# Tuning a helical minibinder against a Ner winged helix-turn-helix protein

The starting design is an 81-residue minibinder that lays its second and third helices against the target, a Ner winged helix-turn-helix DNA-binding domain-containing protein from Pseudomonadota. Nothing here is measured: the structures and all effects on binding are a model's predictions.

Target sequence: MNYEQYPLLNSFSQCDDGSWHAEDIKSAIRKSGITLRGLCERYDLPYGSVSKAISQPLKKGELAITDYLGVPVQLLFPTRWTVDGQRVRPRYADKYTTVAEYLSC

Starting binder: SLEEEVEETIRLAEAQLERLKKTPRGPGMLATYFHIDDLVERLYRLAERARRAGDEELARRIERSAERLDRRLDRAYRRHQ

Predicted structure:
Amino acid sequence: MNYEQYPLLNSFSQCDDGSWHAEDIKSAIRKSGITLRGLCERYDLPYGSVSKAISQPLKKGELAITDYLGVPVQLLFPTRWTVDGQRVRPRYADKYTTVAEYLSC
Amino acid sequence: SLEEEVEETIRLAEAQLERLKKTPRGPGMLATYFHIDDLVERLYRLAERARRAGDEELARRIERSAERLDRRLDRAYRRHQ
């Protein structure tokens, strides 16, 4: 996939499920000049929220990361958001089609 | 009453949604987003209370309201981008 508007993603490696490798996300944050803890402080989140959001669903951390990086949240977390930018709620997951699912069809 | 809590929660969420639309992109806007998201979660908890009390029709009504607010929240955020 080529991301002309968000070239950061062209350097990332994808997992089999369509998610991005966690180390690529962490590296992008660090190269932008902020620590994971600093990002939590910027968005008034508990320490560890950014690290947790990279590895598992945590809506607030996902939004903080992508707001800071300037990337649409559904593109950085394609297994957790729909193409229209709606957050998938796990209890109602069957009502949604994620970006990863849409692209794999 | 449960219905009064639902109405108050929706009113607060709608007021905060209007505030979100006027807030510049950044941490302040996300603080408003997070507040609305917490209110949507509260609506789902109120729906669970209605269902446990045997009022399935009220529970479904609350859930539809929560879903509508959730879609409006994410649409407003996306358009703010």

At one end of the interface, binder P27, L30, Y33, F34 and Y77 cover a patch around target Y43, L45 and L63, while binder R25 reaches from a loop to target D67. Further along, acidic binder side chains meet target K59, K60, R89, R91 and K95. The end of helix 3 runs beside the target loop spanning D84 to R87.

## Trial 1: Y44F and E67Q

Binder Y44, in helix 2, rests against target R89 and Y92, and E67, in helix 3, forms a salt bridge with target K95. With Y44F and E67Q, computed binding goes up, making this the best design so far.

F44 keeps both contacts without the hydroxyl, while Q67 trades the salt bridge for contact with target Y92. Better packing around that tyrosine may explain the gain, though neither mutation is tested alone.

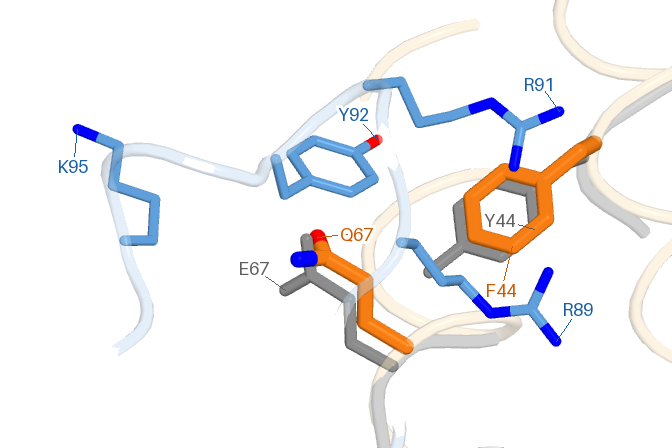
Y44F and E67Q near target R89, R91, Y92 and K95, with old side chains in gray, new ones in orange and target residues in blue. These views use one predicted model apiece and draw its polar contacts as dashes; some don't hold up in repeat predictions, and the text doesn't count them.

## Trial 2: D74Y and Y77W

Both mutations enlarge helix 3 side chains. Binder D74 pairs with target K59 and hydrogen-bonds to target Q86 and the R87 backbone, while Y77 leans on target L63. The variant scores far below the best design so far and is dropped.

W77 still touches target L63, but Y74 lies against target D84 and G85 without the aspartate's polar bonds. Binder Y33 also loses target K59. A bulky ring probably fits poorly at 74, although the tryptophan may contribute.

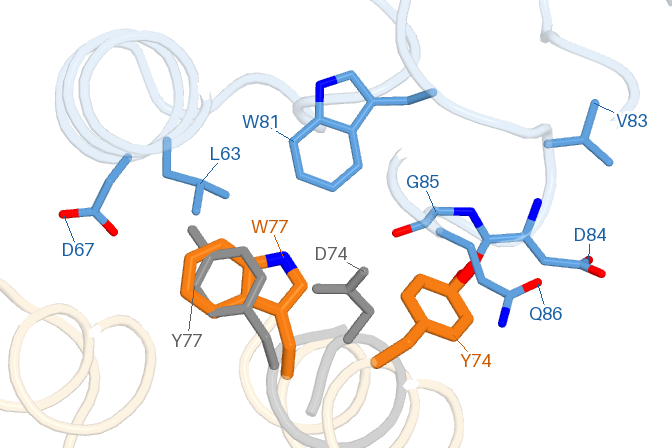
D74Y and Y77W beside target L63, W81, D84, G85 and Q86.

## Trial 3: F44Y and D74N

F44Y restores the hydroxyl to the ring facing target R89 and Y92. D74N removes the charge from the residue linking target K59, Q86 and R87. Computed binding is essentially unchanged, and neither is kept.

Y44 touches only target R89. N74 loses the salt bridge and backbone bond but still hydrogen-bonds to target Q86, suggesting that size and polarity matter more here than charge.

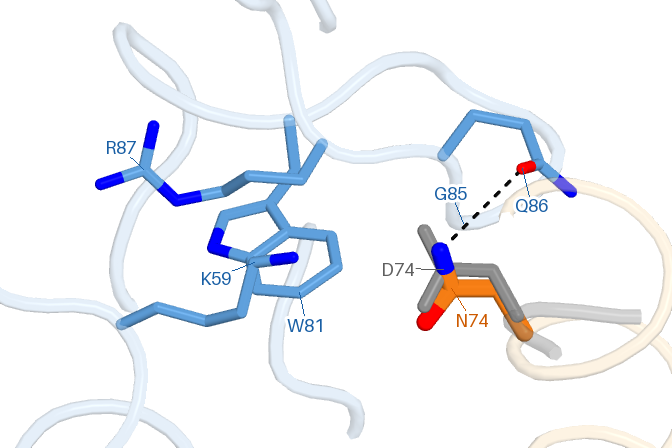
D74N with target K59, Q86 and R87.

## Trial 4: E63L and D74Q

Binder E63, in helix 3, only grazes target Y92, whereas D74 bonds to target K59, Q86 and R87. Changing them to leucine and glutamine is predicted to weaken binding greatly, so both are discarded.

L63 of the binder settles against target Y92. Q74 touches target G85 and Q86 but makes no hydrogen bond. Since asparagine is tolerated, glutamine's extra methylene plausibly carries the amide past its partner.

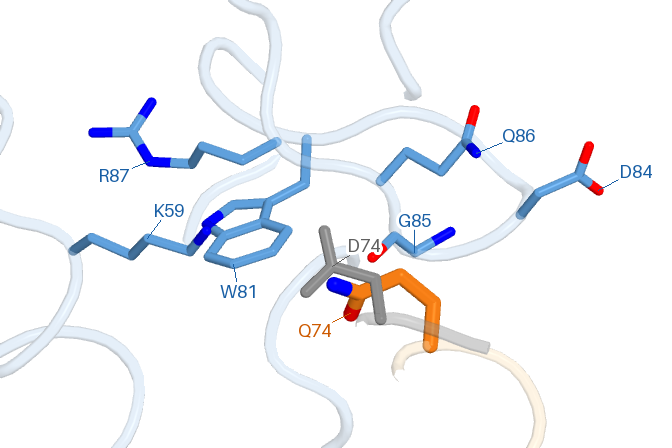
D74Q among target K59, G85, Q86 and R87.

## Trial 5: E63F and R71Q

E63F puts a ring where glutamate brushes target Y92, and R71Q shortens a helix 3 side chain lying against target Q86. The calculation disfavors the pair, which is not kept.

F63 reaches target Y96, but Q71 hardly meets target Q86, and binder Q67 loses target Y92. The new aromatic contact apparently fails to make up for the lost packing.

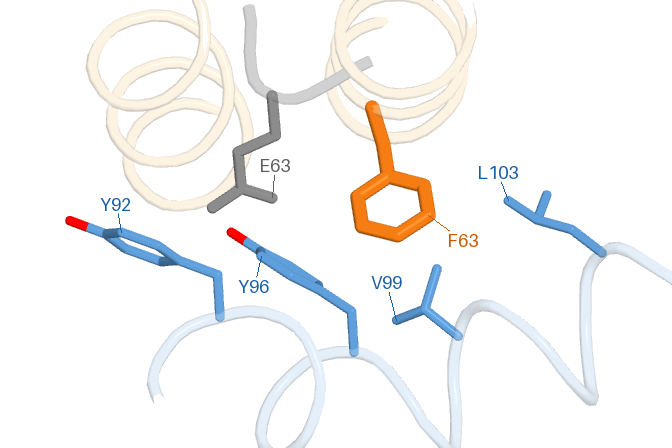
E63F with target Y92, Y96, V99 and L103.

## Trial 6: P27L and F44Y

Binder P27, at the start of helix 2, sits against target R42 and Y43, while F44 contacts target R89 and Y92. With leucine and tyrosine in their places, computed binding goes down sharply, and the variant is dropped.

The model cannot place this binder reliably, so there are no contacts to interpret. F44Y is tolerated in trial 3, which casts suspicion on P27L. Proline's rigid backbone may help shape the entry into the helix.

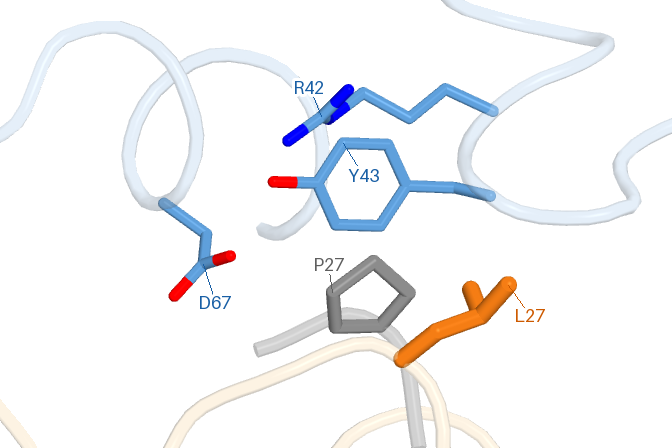
P27L, laid onto the earlier design's pose, near target R42, Y43 and D67.

## Trial 7: D37E and Y77R

D37E lengthens the helix 2 acid that bridges target K59 and R89. Y77R puts a positive charge in place of the ring on target L63. This combination is strongly disfavored by the calculation and is set aside.

E37 holds target K59 but loses R89. R77 keeps target L63 and adds a hydrogen bond to the target G85 backbone, yet binder D70 and D74 both lose their bonds to target Q86. Either mutation could be disturbing this closely spaced polar network.

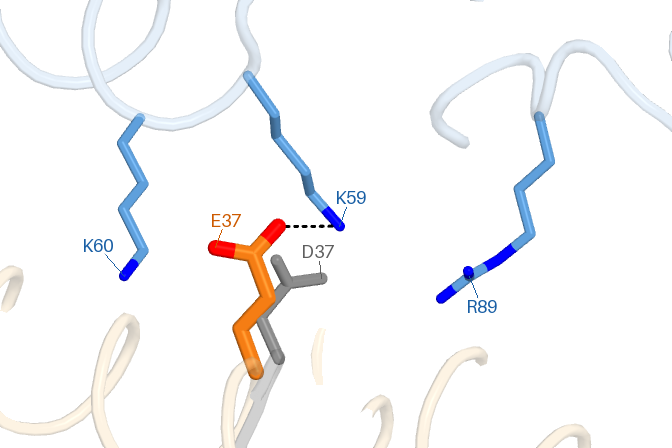
D37E beside target K59, K60 and R89.

## Trial 8: E63Q and Y77H

E63Q neutralizes the acid at the edge of target Y92, and Y77H shrinks the ring touching target L63. The variant scores level with the best design so far, which stays in place.

Q63 hydrogen-bonds to target Y92 as binder Q67 loses contact with it, and H77 only skims target L63 and V73. Gains and losses may cancel, or close packing at 77 may matter little.

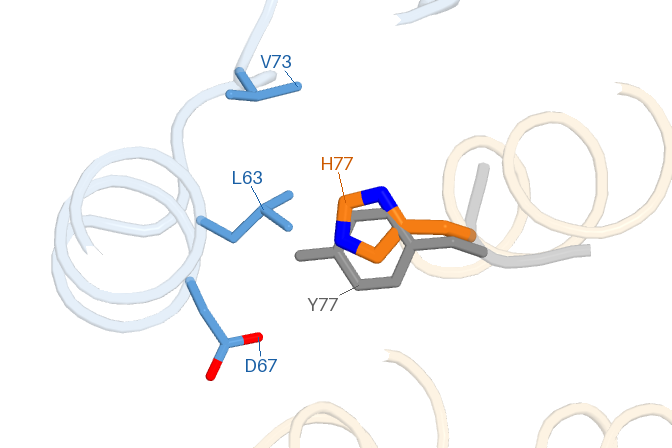
Y77H near target L63, D67 and V73.

## Trial 9: T9S and R78M

Binder T9, in helix 1, has no lasting contact with the target. R78, late in helix 3, lies against target D84 and hydrogen-bonds to its backbone. Together, T9S and R78M are predicted to strengthen binding, and both join the best design so far.

S9 still makes no stable contact, while M78 nestles against target G85. Binder R25 gains packing against target D67, and Q67 gains a hydrogen bond to target Y92. Methionine may suit the backbone surface that glycine leaves exposed, but its effect is not separated from that of T9S.

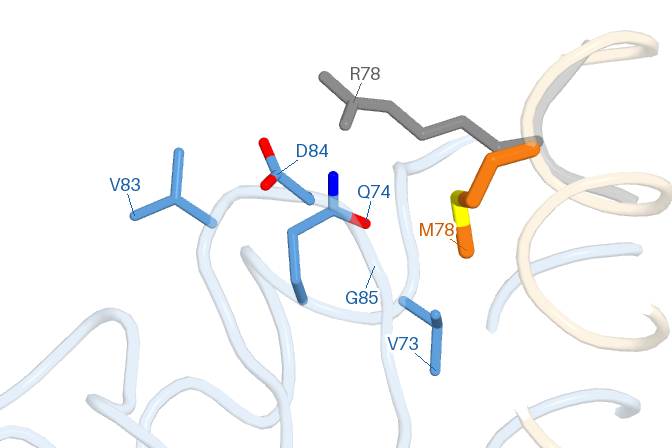
R78M with target V73, V83, D84 and G85.

## Trial 10: G28R and R75A

Neither binder G28, in helix 2, nor R75, in helix 3, touches the target consistently. Adding an arginine at the first site and trimming the second to alanine leaves computed binding about the same, and neither is adopted.

R28 finds no stable partner and A75 just brushes target Q86. The binder's R71 backbone gains a hydrogen bond to that glutamine without evident benefit. Both mutated sites appear peripheral.

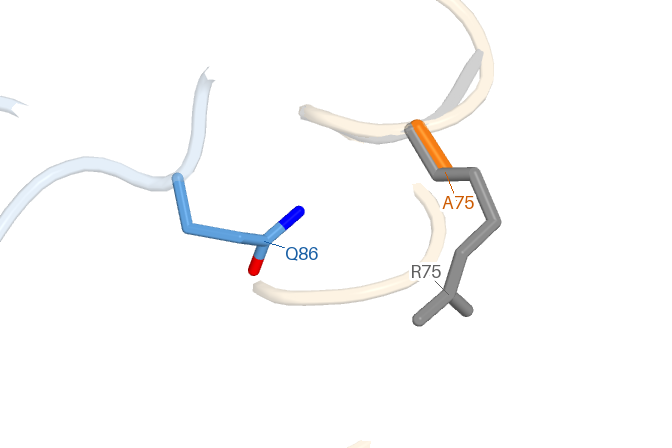
R75A next to target Q86.

## Trial 11: P27Y and F34I

Binder P27 now touches target Y43, and F34, in helix 2, spans target L45, K60 and L63. With P27Y and F34I, computed binding goes down by a wide margin, so the pair is rejected.

Y27 still meets target Y43, but I34 reaches only target K60. The shorter, branched side chain probably leaves the two leucines poorly covered. Binder R25 also loses its bond to the target D67 backbone, perhaps because the nearby proline is gone.

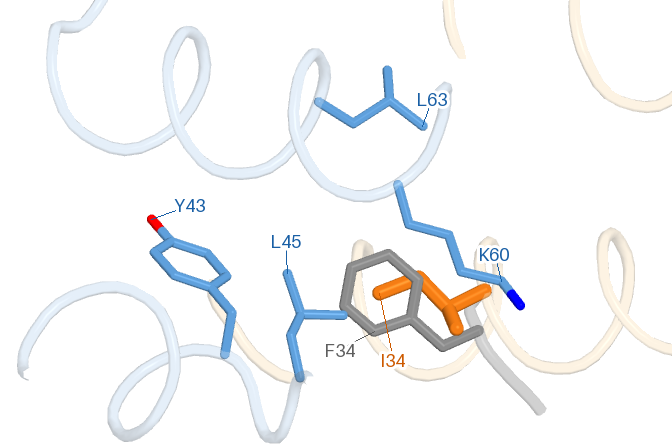
F34I facing target Y43, L45, K60 and L63.

## Trial 12: L30E and Q67K

L30E puts an acid where a helix 2 leucine fits against target Y43, L63 and D67. Q67K replaces the binder glutamine that hydrogen-bonds to target Y92. The result scores far below the best design so far and is discarded.

No dependable bound arrangement emerges. A likely cause is the cost of burying glutamate in a largely nonpolar patch beside the acidic target D67, though the lysine cannot be cleared.

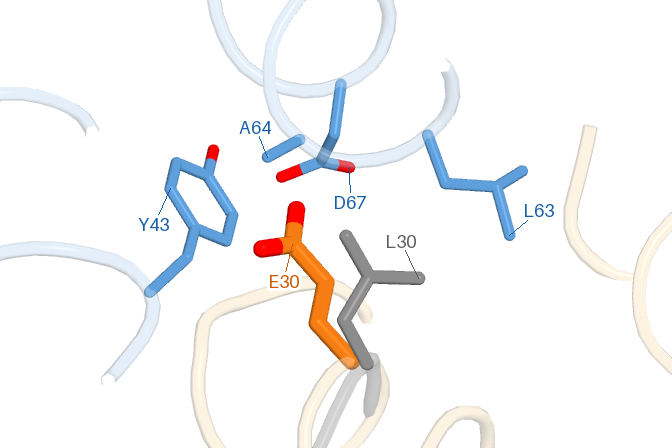
L30E, superimposed on the earlier design's pose, with target Y43, L63, A64 and D67.

## Trial 13: R25M and D74E

Binder R25 holds target D67 through a salt bridge and a backbone hydrogen bond, while D74 bonds to target Q86 and the R87 backbone. Substituting methionine and glutamate is predicted to weaken binding, and neither is carried forward.

M25 scarcely reaches target D67. E74 leaves its former partners for a salt bridge with target K59 and contact with target W81. Keeping the charge does not preserve the aspartate's bonds, and losses at either site could explain the drop.

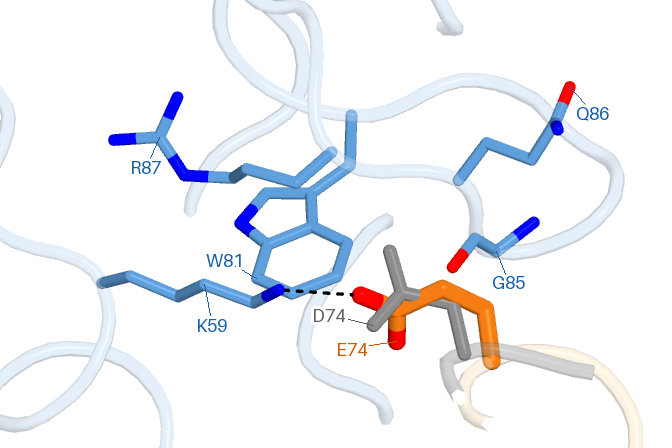
D74E among target K59, W81, Q86 and R87.

## Trial 14: R25F and F34W

R25F replaces the arginine paired with target D67, and F34W enlarges the ring covering target L45, K60 and L63. The calculation heavily disfavors this variant, so the best design so far stands.

F25 touches target D67 but cannot pair with its charge. W34 keeps target L45 and K60 yet loses L63, as isoleucine does. Position 34 may need phenylalanine's particular shape, although the missing arginine confounds that reading.

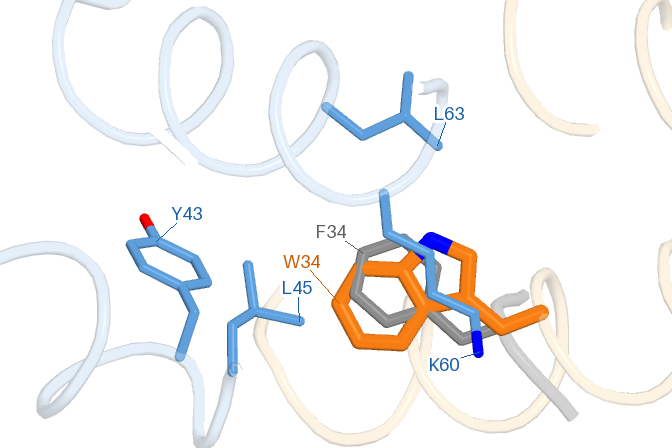
F34W with target Y43, L45, K60 and L63.

## Trial 15: R25Y and D74G

R25Y exchanges the partner of target D67 for a tyrosine, and D74G removes the side chain bonded to target Q86 and R87. Computed binding goes down steeply, and both are dropped.

Y25 makes no persistent contact, and G74 only grazes the target loop. Elsewhere, binder D38 loses its salt bridge with target K60, and binder R45 approaches the similarly charged target R91. Losing two polar anchors seems to let the interface shift.

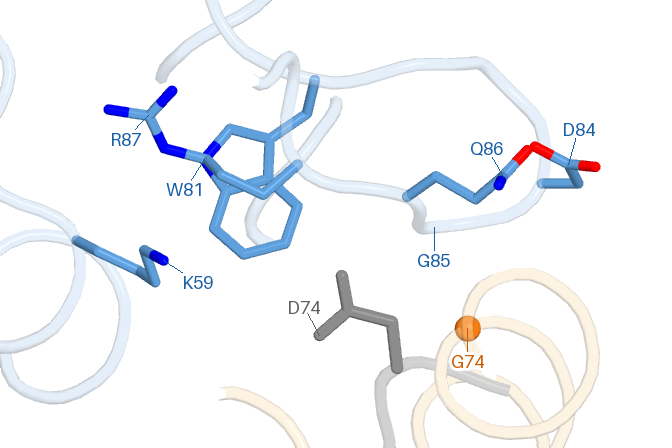
D74G beside target K59, D84, G85, Q86 and R87.

## Trial 16: L30F and F44Y

Binder L30 contacts target Y43, L63 and D67, and F44 contacts target R89 and Y92. Changing them to phenylalanine and tyrosine has little predicted effect on binding, and neither is retained.

F30 keeps the leucine's partners and Y44 adds target R91, but binder P27 loses target Y43 and R25 loses its backbone bond to target D67. Position 30 seems to accept a larger hydrophobic group, perhaps at its neighbors' expense.

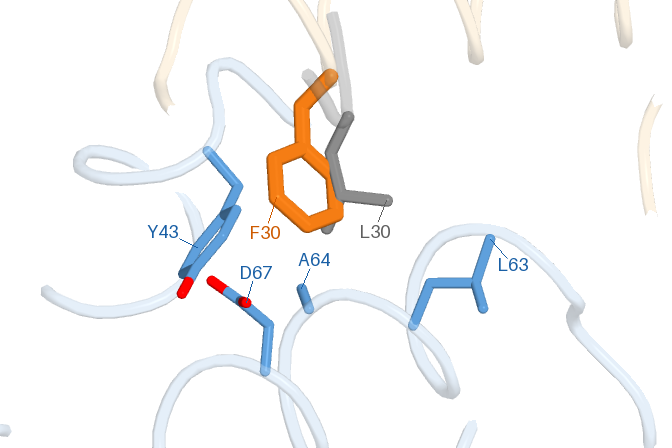
L30F against target Y43, L63, A64 and D67.

## Trial 17: E63M and Q67H

In the best design so far, E63 forms a salt bridge with target R91, and Q67 touches and hydrogen-bonds to target Y92. The variant carrying E63M and Q67H scores about the same and is not adopted.

Both new side chains rest against target Y92. Extra packing around this ring may offset the lost polar bonds.

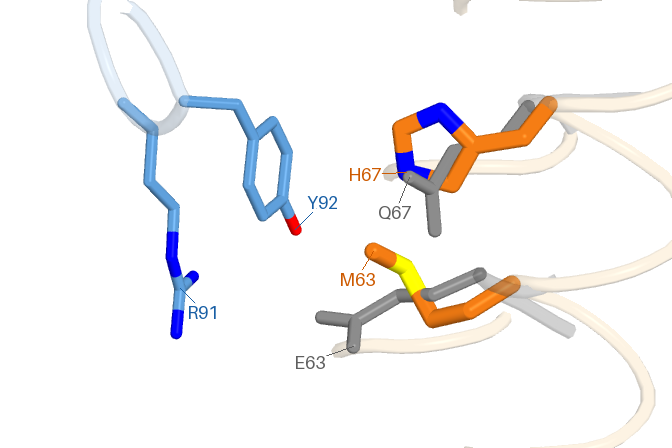
Q67H and E63M near target R91 and Y92.

## What this target wants from a binder

The best design overall comes from trial 9 and carries T9S, Y44F, E67Q and R78M. It scores far above the starting design, and its interface is predicted with confidence.

Final binder: SLEEEVEESIRLAEAQLERLKKTPRGPGMLATYFHIDDLVERLFRLAERARRAGDEELARRIERSAQRLDRRLDRAYMRHQ

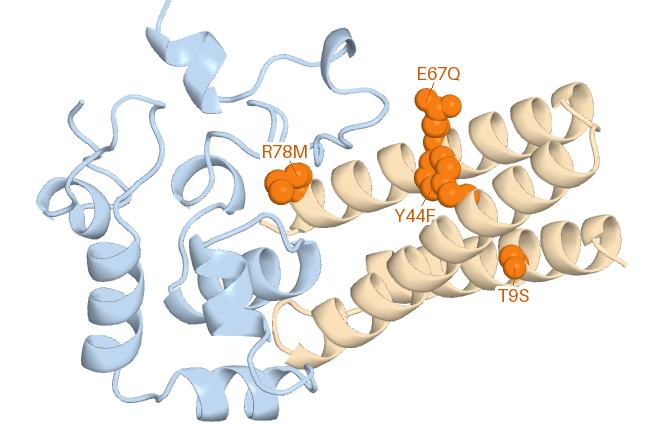
The whole final complex, with the target in pale blue, the binder in pale orange and side chains that differ from the start as orange spheres.

The predictions favor hydrophobic cover over target Y43, L45 and L63: leucine or phenylalanine at binder position 30 and phenylalanine at 34, flanked by P27 and by R25 pairing with target D67. They favor a short polar residue at 74, aspartate or asparagine, that can hydrogen-bond to target Q86. Binder D37, D38, E41 and D70 complement target K59, K60 and R89, though of these acids only D37 is varied.

The favored design also places F44 and Q67 against target Y92 and M78 against target G85. Tyrosine at 44, histidine at 67 or 77, and glutamine or methionine at 63 appear tolerated.

Because the mutations come in pairs, advice on any single position is an inference. With that caution, the predictions argue against an acid at 30, replacing R25 or P27, reshaping F34, combining a longer acid at 37 with arginine at 77, and lengthening or removing the side chain at 74.